Researcher: The target is a C6 domain-containing protein from Strongyloidea, possibly just one domain of it: MMICSSAACMTCMASQVSFDKANGDPGRIDSSFRLEMPDPATGCLRLTAICTAQQGFFAFMEFNVNQGGPVENQNMGQVVEALLECMNGAWFYMGIRQVNSVQCTEAPF
The starting binder is an antibody Fv, with its heavy (HC) and light (LC) chains each numbered sequentially: VH: EVQLVQSGPELKKPGASVKVSCKASGYTFTDYAINWVRQAPGQGLEWMGWILPDTGEPTYADDFKGRFVFSLDTSVSTAYLQISSLKAEDTAVYYCERGIKYGNWGQGTLVTVSS VL: DIQVTQSPSSLSASVGDRVTITCITSTDPGYKLNWYQQKPGKVPKLLISGASKLQPGVPSRFSGSGSGTDFTLTISSLQPEDVATYYCLQISYLRYTFGQGTKVEIK

Predicted structure:
């Protein structure tokens, strides 16, 4: 029996985040995600938001339309991955930023 | 060793054209964009745009749409900047730069436009 | 559209001083911000990428920080060879935008 009062961290669904698609604008690319195993210590749900740029391009991830993105952007890699964790029925980046949508863009190296 | 070697200085009259070359070596030319950056005498850096060597597709900053044309010849790993209808305010050093991630710059090409 | 404002435009400091240069962007670049050094008569040199990633060969007295729209380049102990103009660059998928530069001199 789970003795934790954090059951709200087990209720999130990936559909609570809009993983925006390319919309025809220059530099916009599809976003995607991967479900992770729940945190083995807490049972809280986790997912990884993903931006994958084409070869020769680096990706940038934004949250909630123009509200900045994850620190992982600073690596300027072809792939940006950001872990989201379920808290109180919502998805959070690093426990402080609630994420309701993800946008991906790319630019040449 | 990555190198970007630019053509020499140019002295031109208003209304003329100029073509600056930027020859790349030490990396796979088609893997990285070439940026063009302008610096007028005593002034700051201005990004002019980039060209994708794998497709030849240019992107221009708003102030550089029109008289400024990026091109390339992949057979000799060389990018070009052509400026037509030169004006006195085009007097500047023009740099090529390989991709903003790695910070490889050409030595710059001074273009002077004076009557 | 995108505006990048550096402050101060110039500064003069003594060897050993802590120097701080600020870059304010009109939109949040999501850490897509670089810092460049241009010594007199030289080509620009990339110092810091992605707001805080120090480039190989750059002295550890240089650091970058910031988030949102406020970014800072810090020189912890100014040296004579640090006389230069420093530029920030905001990276976006449509364009790159340089700040106007900050000229650093020794008193």
């Amino acid at each position: 029996m789970m003795i934790c009062s954090s059951a709200a961290c087990m209720t999130c669904m990936a559909s609570q985040v809009s993983f925006d698609k390319a919309n025809g604008d220059p530099g916009r690319i599809d976003s995607s995600f991967r479900l992770e195993m729940p945190d083995p210590a807490t049972g809280c749900l986790r997912l990884t938001a993903i931006c994958t740029a084409q070869q020769g391009f680096f990706a940038f991830m934004e949250f909630n339309v123009n509200q900045g993105g994850p620190v992982e952007n600073q690596n300027m890699g072809q792939v940006v991955e950001a872990l989201l964790e379920c808290m109180n029925g919502a998805w959070f980046y690093m426990g402080i930023r609630q994420v309701n949508s993800v946008q991906c863009t790319e630019a040449p190296f | 060793e990555v190198q970007l070697v630019q053509s020499g200085p140019e002295l031109k009259k208003p209304g003329a054209s100029v073509k600056v070359s930027c020859k790349a070596s030490g990396y796979t030319f088609t893997d990285y964009a070439i940026n063009w950056v302008r610096q007028a005498p005593g002034q700051g850096l201005e990004w002019m745009g980039w060209i994708l060597p794998d497709t030849g597709e240019p992107t221009y900053a708003d102030d550089f749409k029109g008289r400024f044309v990026f091109s390339l010849d992949t057979s000799v790993s060389t990018a070009y900047l052509q400026i037509s209808s030169l004006k006195a305010e085009d007097t500047a050093v023009y740099y090529c730069e390989r991709g903003i991630k790695y910070g490889n710059w050409g030595q710059g090409t001074l273009v002077t436009v004076s009557s | 559209d995108i505006q990048v404002t550096q402050s101060p435009s110039s500064l003069s400091a003594s060897v050993g001083d802590r120097v701080t240069i600020t870059c304010i962007t009109s939109t949040d670049p999501g850490y897509k911000l670089n810092w460049y050094q241009q010594k007199p008569g030289k080509v620009p040199k990339l110092l810091i990428s992605g707001a805080s990633k120090l480039q190989p060969g750059v002295p550890s007295r240089f650091s970058g920080s910031g988030s949102g729209t406020d970014f800072t380049l810090t020189i912890s102990s100014l040296q004579p060879e640090d006389v230069a103009t420093y530029y920030c660059l905001q990276i976006s998928y449509l364009r790159y935008t340089f700040g106007q530069g900050t000229k650093v001199e020794i008193k």
What is the site like?

Modeller: It spans target strands bearing Phe58, Phe60 and Ala107, loops around Pro26, Gly69, Met76 and Phe109, and a helical stretch near Asn73. The structures are computed, so every binding effect drawn from them is a prediction, not a measurement.

Researcher: Is binding better after LC I91F, or not?

Modeller: Better, the prediction says. The starting design has no reliable placement on the target, whereas Phe91, in CDR-L3, settles against target Phe60 and Met76. An aromatic ring probably covers this hydrophobic patch more fully than isoleucine. This candidate becomes the incumbent, the best design so far.

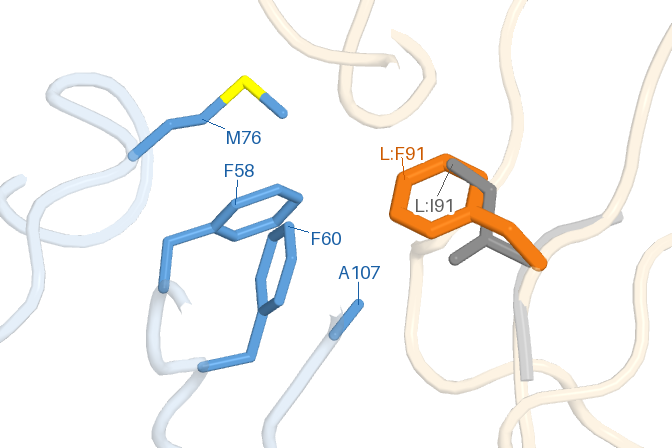
LC I91F near target Phe58, Phe60, Met76 and Ala107, with the old side chain gray, the new one orange and target residues blue. Throughout, dashed lines are the polar contacts of just the one model drawn; the discussion ignores those that don't recur across predictions.

Researcher: True or false: compared with the incumbent, HC I100L + LC Y93I changes binding very little.

Modeller: False; predicted binding deteriorates sharply. In the incumbent, CDR-H3 Ile100 rests on target Phe58, while CDR-L3 Tyr93 has no consistent partner. The candidate has no dependable pose. Leucine's different branching may fit Phe58 poorly, but either mutation could be responsible.

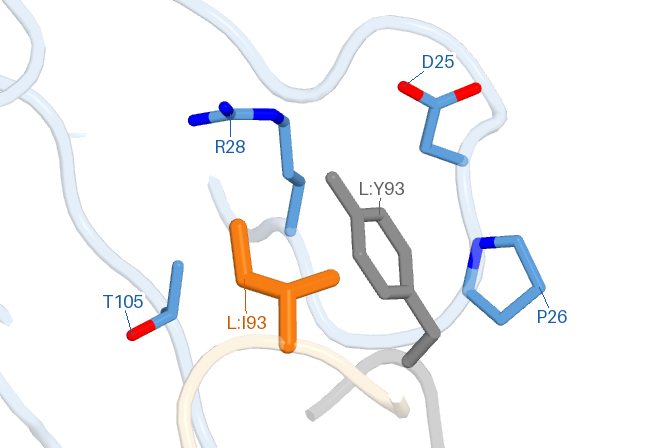
LC Y93I with target Asp25, Pro26, Arg28 and Thr105.

Researcher: Will the target be bound less tightly after HC D31S + LC D28N?

Modeller: No, about equally tightly in the prediction. CDR-H1 position 31 brushes target Phe109 either way, and serine also grazes Gly56. CDR-L1 position 28 still just reaches target Asn66. HC Lys101 gains a hydrogen bond to the target's Asn75 backbone, without evident benefit. Neither peripheral charge seems important, and the incumbent stays.

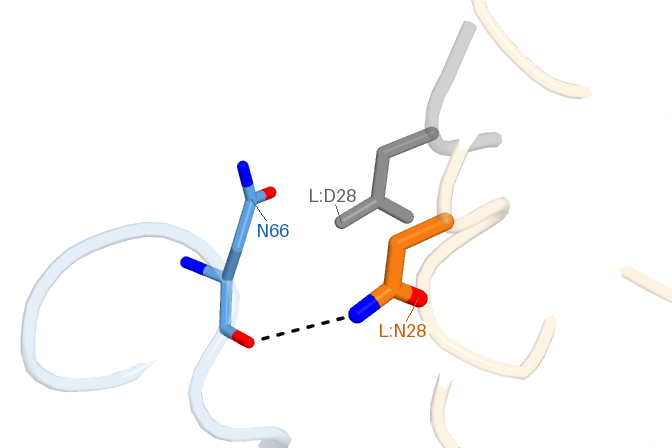
LC D28N beside target Asn66.

Researcher: Is HC I100V + LC Y96W predicted to strengthen or weaken binding?

Modeller: To weaken it greatly. Valine shortens the HC side chain lying on target Phe58, and tryptophan enlarges a CDR-L3 residue that only skims target Ala107 and Pro108. The pose becomes uncertain, perhaps through lost packing, crowding or both.

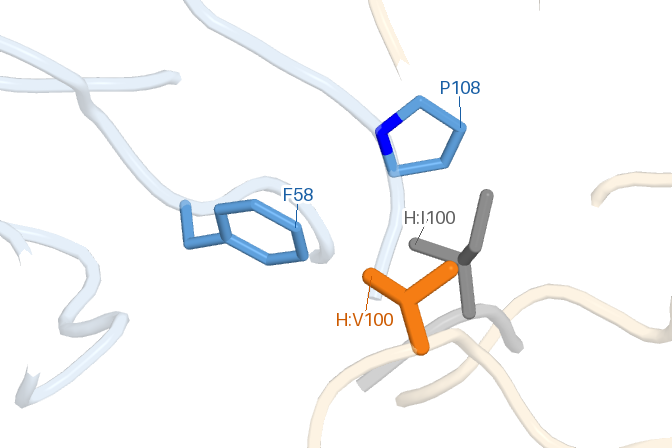
HC I100V with target Phe58 and Pro108.

Researcher: Does HC D31Y + LC K32R make binding better, or not?

Modeller: Not. It's predicted to be worse. HC Asp31 only grazes target Phe109, but CDR-L1 Lys32 lies against target Phe60. Arginine keeps the charge with a broader tip, and tyrosine adds bulk. With no trustworthy pose, the contacts cannot say which hurts.

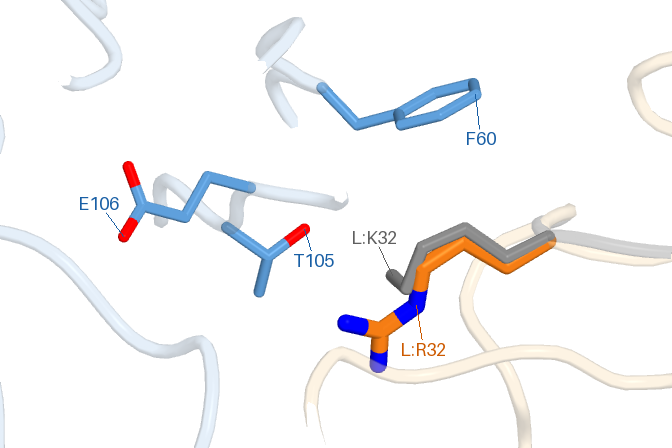
LC K32R, overlaid on the earlier pose, with target Phe60, Thr105 and Glu106.

Researcher: True or false: LC D28L + LC L94V makes little difference to binding.

Modeller: False; modelled binding falls steeply. Asp28 is marginal to target Asn66, while CDR-L3 Leu94 nestles against target Pro26, Gly27 and Ala107. The candidate finds no settled position. Valine may fit that surface badly, or leucine may be unwelcome near a polar loop.

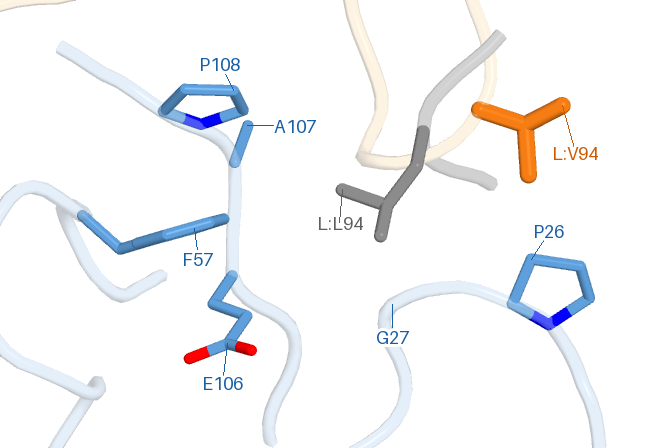
LC L94V among target Pro26, Gly27, Phe57, Glu106, Ala107 and Pro108.

Researcher: Will the target be held less tightly after LC G30S + LC S92D?

Modeller: No, more tightly by prediction, making this the incumbent. Neither original residue has a lasting contact. Now CDR-L1 Ser30 hydrogen-bonds to the backbone of target Gly69 and, through its own backbone, to target Asn73. LC Tyr31 gains packing on Asn73, and LC Tyr93 takes over target Gly27 from LC Leu94. CDR-L3 Asp92 sits near target Glu62, a potentially repulsive pairing, so serine is the likelier contributor, though the two arrive together.

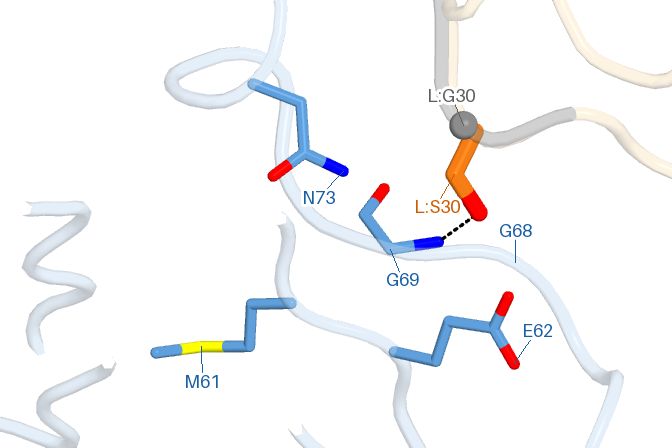
LC G30S, with the old binder overlaid on the new pose, near target Met61, Glu62, Gly68, Gly69 and Asn73.

Researcher: Should HC I100V + LC S30G strengthen or weaken binding?

Modeller: It is predicted to weaken it severely, with no reliable pose. Glycine removes the LC hydroxyl that bonds to target Gly69, and valine trims HC Ile100, which now lies on both Phe58 and Met76 of the target. Either loss could matter.

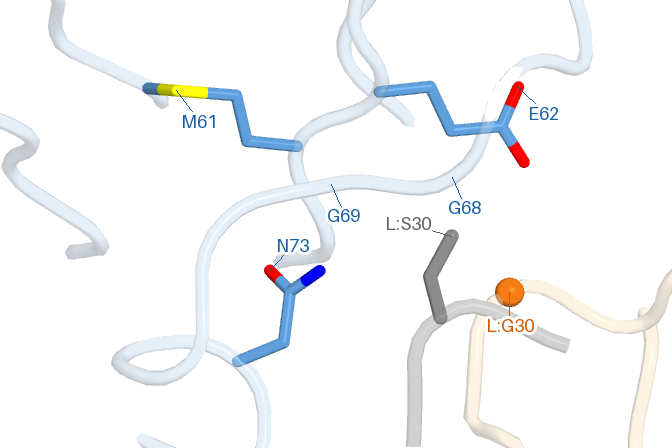
LC S30G with target Met61, Glu62, Gly68, Gly69 and Asn73.

Researcher: Is binding better with LC D28E + LC S30H, or not?

Modeller: Not. It's modelled as much worse. The incumbent's Asp28 rests on target Gly68, beside Ser30's hydrogen bonds to Gly69 and Asn73. Both replacements are larger and the pose becomes doubtful, suggesting little room where CDR-L1 meets the target backbone.

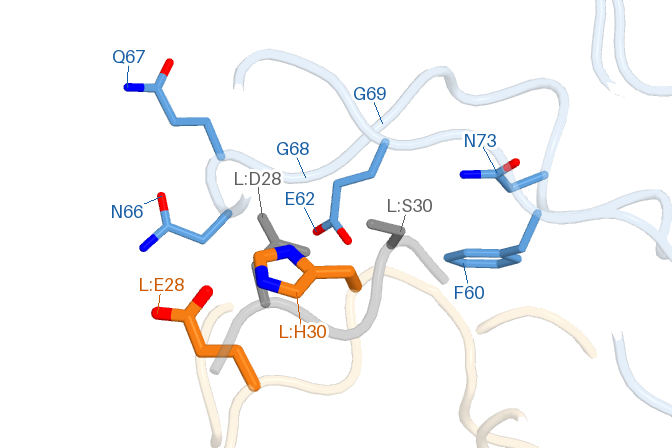
LC S30H + LC D28E with target Phe60, Glu62, Asn66, Gln67, Gly68, Gly69 and Asn73.

Researcher: True or false: HC G99L + LC S49L leaves binding much as it is.

Modeller: False; computed binding deteriorates badly. LC framework position 49 goes from grazing target Met76 to packing against it, and LC Leu94 gains packing on target Pro26. But CDR-H3 position 99 loses its light touch on target Phe109, and HC Ala33 loses its backbone hydrogen bond there. HC Ile100 also leaves Met76, and LC Tyr31 leaves Asn73. The added bulk seems to displace more useful contacts.

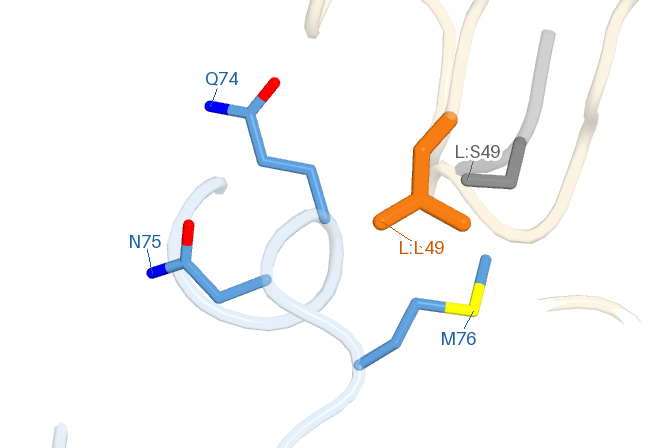
LC S49L beside target Gln74, Asn75 and Met76.

Researcher: Will binding be looser after HC K101E + LC L94Y?

Modeller: No, it's expected to be tighter, and both mutations carry forward. CDR-H3 Glu101 keeps lysine's contact with target Phe58 and adds Met76, which HC Ile100 gives up. LC Tyr94 packs against target Pro26, which leucine only brushes in the incumbent. HC Tyr102 gains target Phe58 and Phe109, and LC Phe91 gains Ala107. No new salt bridge appears, so improved packing is the more plausible explanation.

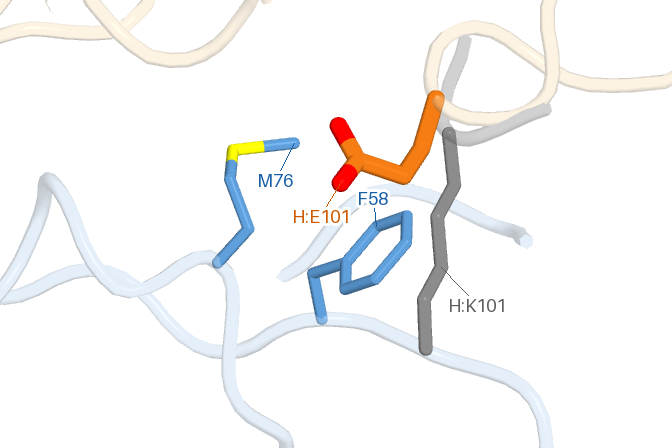
HC K101E with target Phe58 and Met76.

Researcher: Is LC F91I + LC Y94L predicted to strengthen or weaken binding?

Modeller: To weaken it substantially. Both positions revert to their starting residues. Leu94 still meets target Pro26, but Ile91 keeps only Phe60, losing Met76 and Ala107. HC Tyr102 comes off target Phe58 and LC Tyr31 off Asn73, although LC Tyr93 picks up Thr105. That fits the earlier benefit of Phe91 alone.

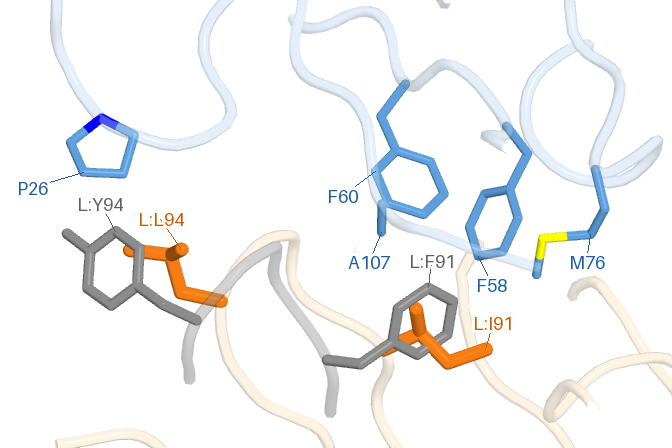
LC F91I + LC Y94L with target Pro26, Phe58, Phe60, Met76 and Ala107.

Researcher: Is binding better after LC F91W + LC Y93W, or not?

Modeller: Not. It's far worse in the prediction. Trp91 keeps phenylalanine's partners and adds target Phe58. Trp93 stays on target Pro26 and Gly27, trades Phe57 for Thr105 and hydrogen-bonds to the Pro26 backbone. LC Gly50 also gains a backbone hydrogen bond to target Gln74. These richer contacts don't explain the decline.

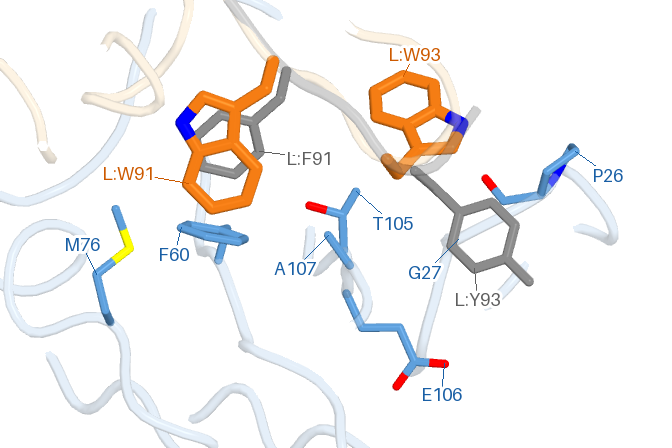
LC Y93W + LC F91W with target Pro26, Gly27, Phe60, Met76, Thr105, Glu106 and Ala107.

Researcher: True or false: LC S30T changes binding very little.

Modeller: False; predicted binding drops sharply and the pose becomes unreliable. Ser30 fits against target Gly68 while bonding to Gly69 and Asn73. Threonine keeps the hydroxyl, so its extra methyl probably crowds the site or shifts the loop. Here a single mutation accounts for the whole effect.

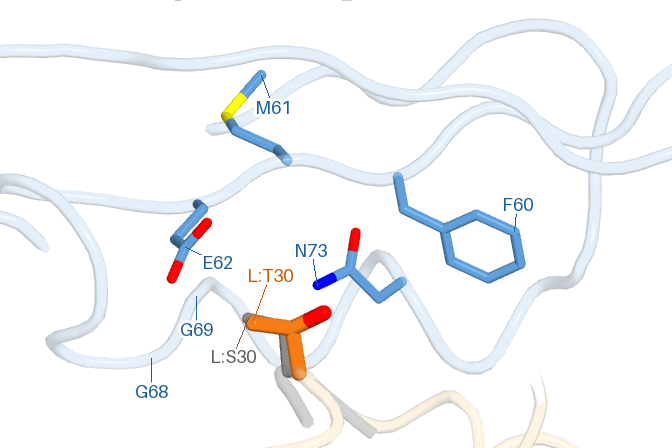
LC S30T with target Phe60, Met61, Glu62, Gly68, Gly69 and Asn73.

Researcher: Will the target be bound less tightly after HC Y102F + LC S30G?

Modeller: Yes, far less tightly by prediction, with no convincing pose. CDR-H3 Tyr102 lies on target Phe58 and Phe109, and phenylalanine preserves its ring. Losing LC Ser30's bond to target Gly69 is therefore the stronger suspect, though tyrosine's hydroxyl may count too.

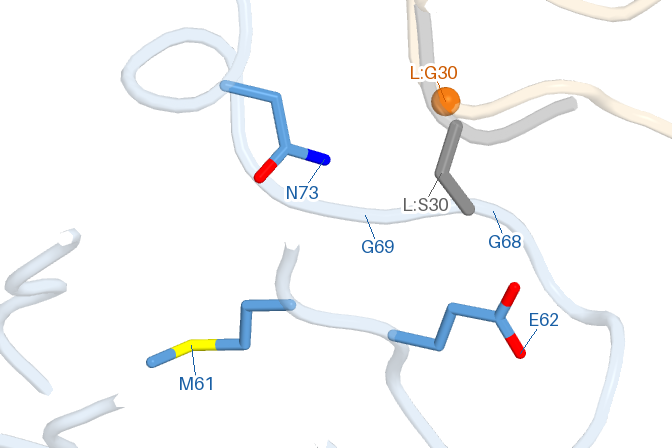
LC S30G near target Met61, Glu62, Gly68, Gly69 and Asn73.

Researcher: Is LC L33M + LC Y94D expected to strengthen or weaken binding?

Modeller: It is predicted to strengthen it, and both mutations are kept. CDR-L1 position 33 has no stable target contact as either residue, and Asp94 only grazes the target Pro26 that tyrosine packs against. The contacts don't account for the gain, but a ring at 94 appears dispensable.

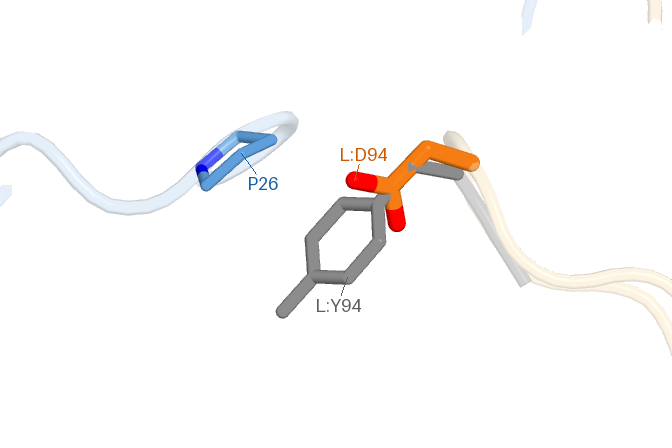
LC Y94D beside target Pro26.

Researcher: Which design comes out best overall?

Modeller: That one, with a confidently modelled interface and predicted binding far better than the start. It carries HC K101E with LC G30S + L33M + I91F + S92D + L94D: VH: EVQLVQSGPELKKPGASVKVSCKASGYTFTDYAINWVRQAPGQGLEWMGWILPDTGEPTYADDFKGRFVFSLDTSVSTAYLQISSLKAEDTAVYYCERGIEYGNWGQGTLVTVSS VL: DIQVTQSPSSLSASVGDRVTITCITSTDPSYKMNWYQQKPGKVPKLLISGASKLQPGVPSRFSGSGSGTDFTLTISSLQPEDVATYYCLQFDYDRYTFGQGTKVEIK

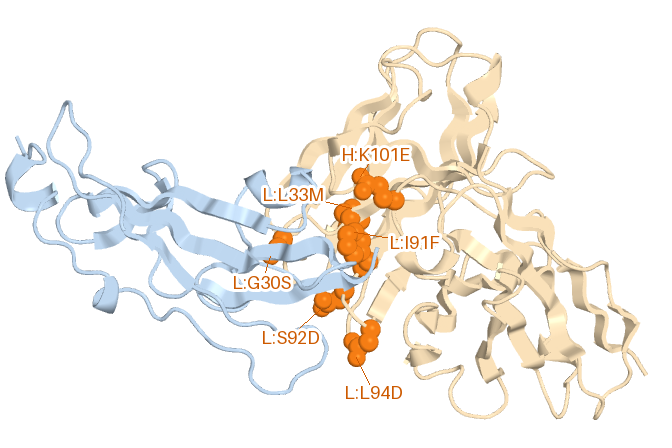
The whole final complex, with the target pale blue, the binder pale orange and side chains that differ from the start as orange spheres.

Researcher: So what does this target want from a binder?

Modeller: The predictions favor well-fitted cover for its hydrophobic patch: phenylalanine at LC 91 on target Phe60, Met76 and Ala107, with LC Lys32 on Phe60, HC Ile100 on Phe58 and HC Glu101 on Phe58 and Met76. They also favor a small, unbranched hydroxyl side chain at LC 30, bonding to the target's Gly69 backbone, flanked by LC Asp28 on Gln67 and Gly68 and LC Tyr31 along Pro70, Val71, Asn73 and Gln74.

Around that core, LC Ser52 hydrogen-bonds to target Gln74, and LC Tyr93 covers Pro26, Gly27 and Pro108. HC Ala33, Trp50 and Leu52 surround target Pro108, while HC Tyr32 and the Ala33 backbone hold Phe109.

The clearest thing to avoid is replacing LC Ser30, even with threonine. The predictions also disfavor swapping HC Ile100, putting tryptophan at LC 91 and 93, and putting leucine at HC 99 and LC 49, though that evidence comes from paired mutations. Extra bulk and extra contacts do not by themselves improve predicted binding here.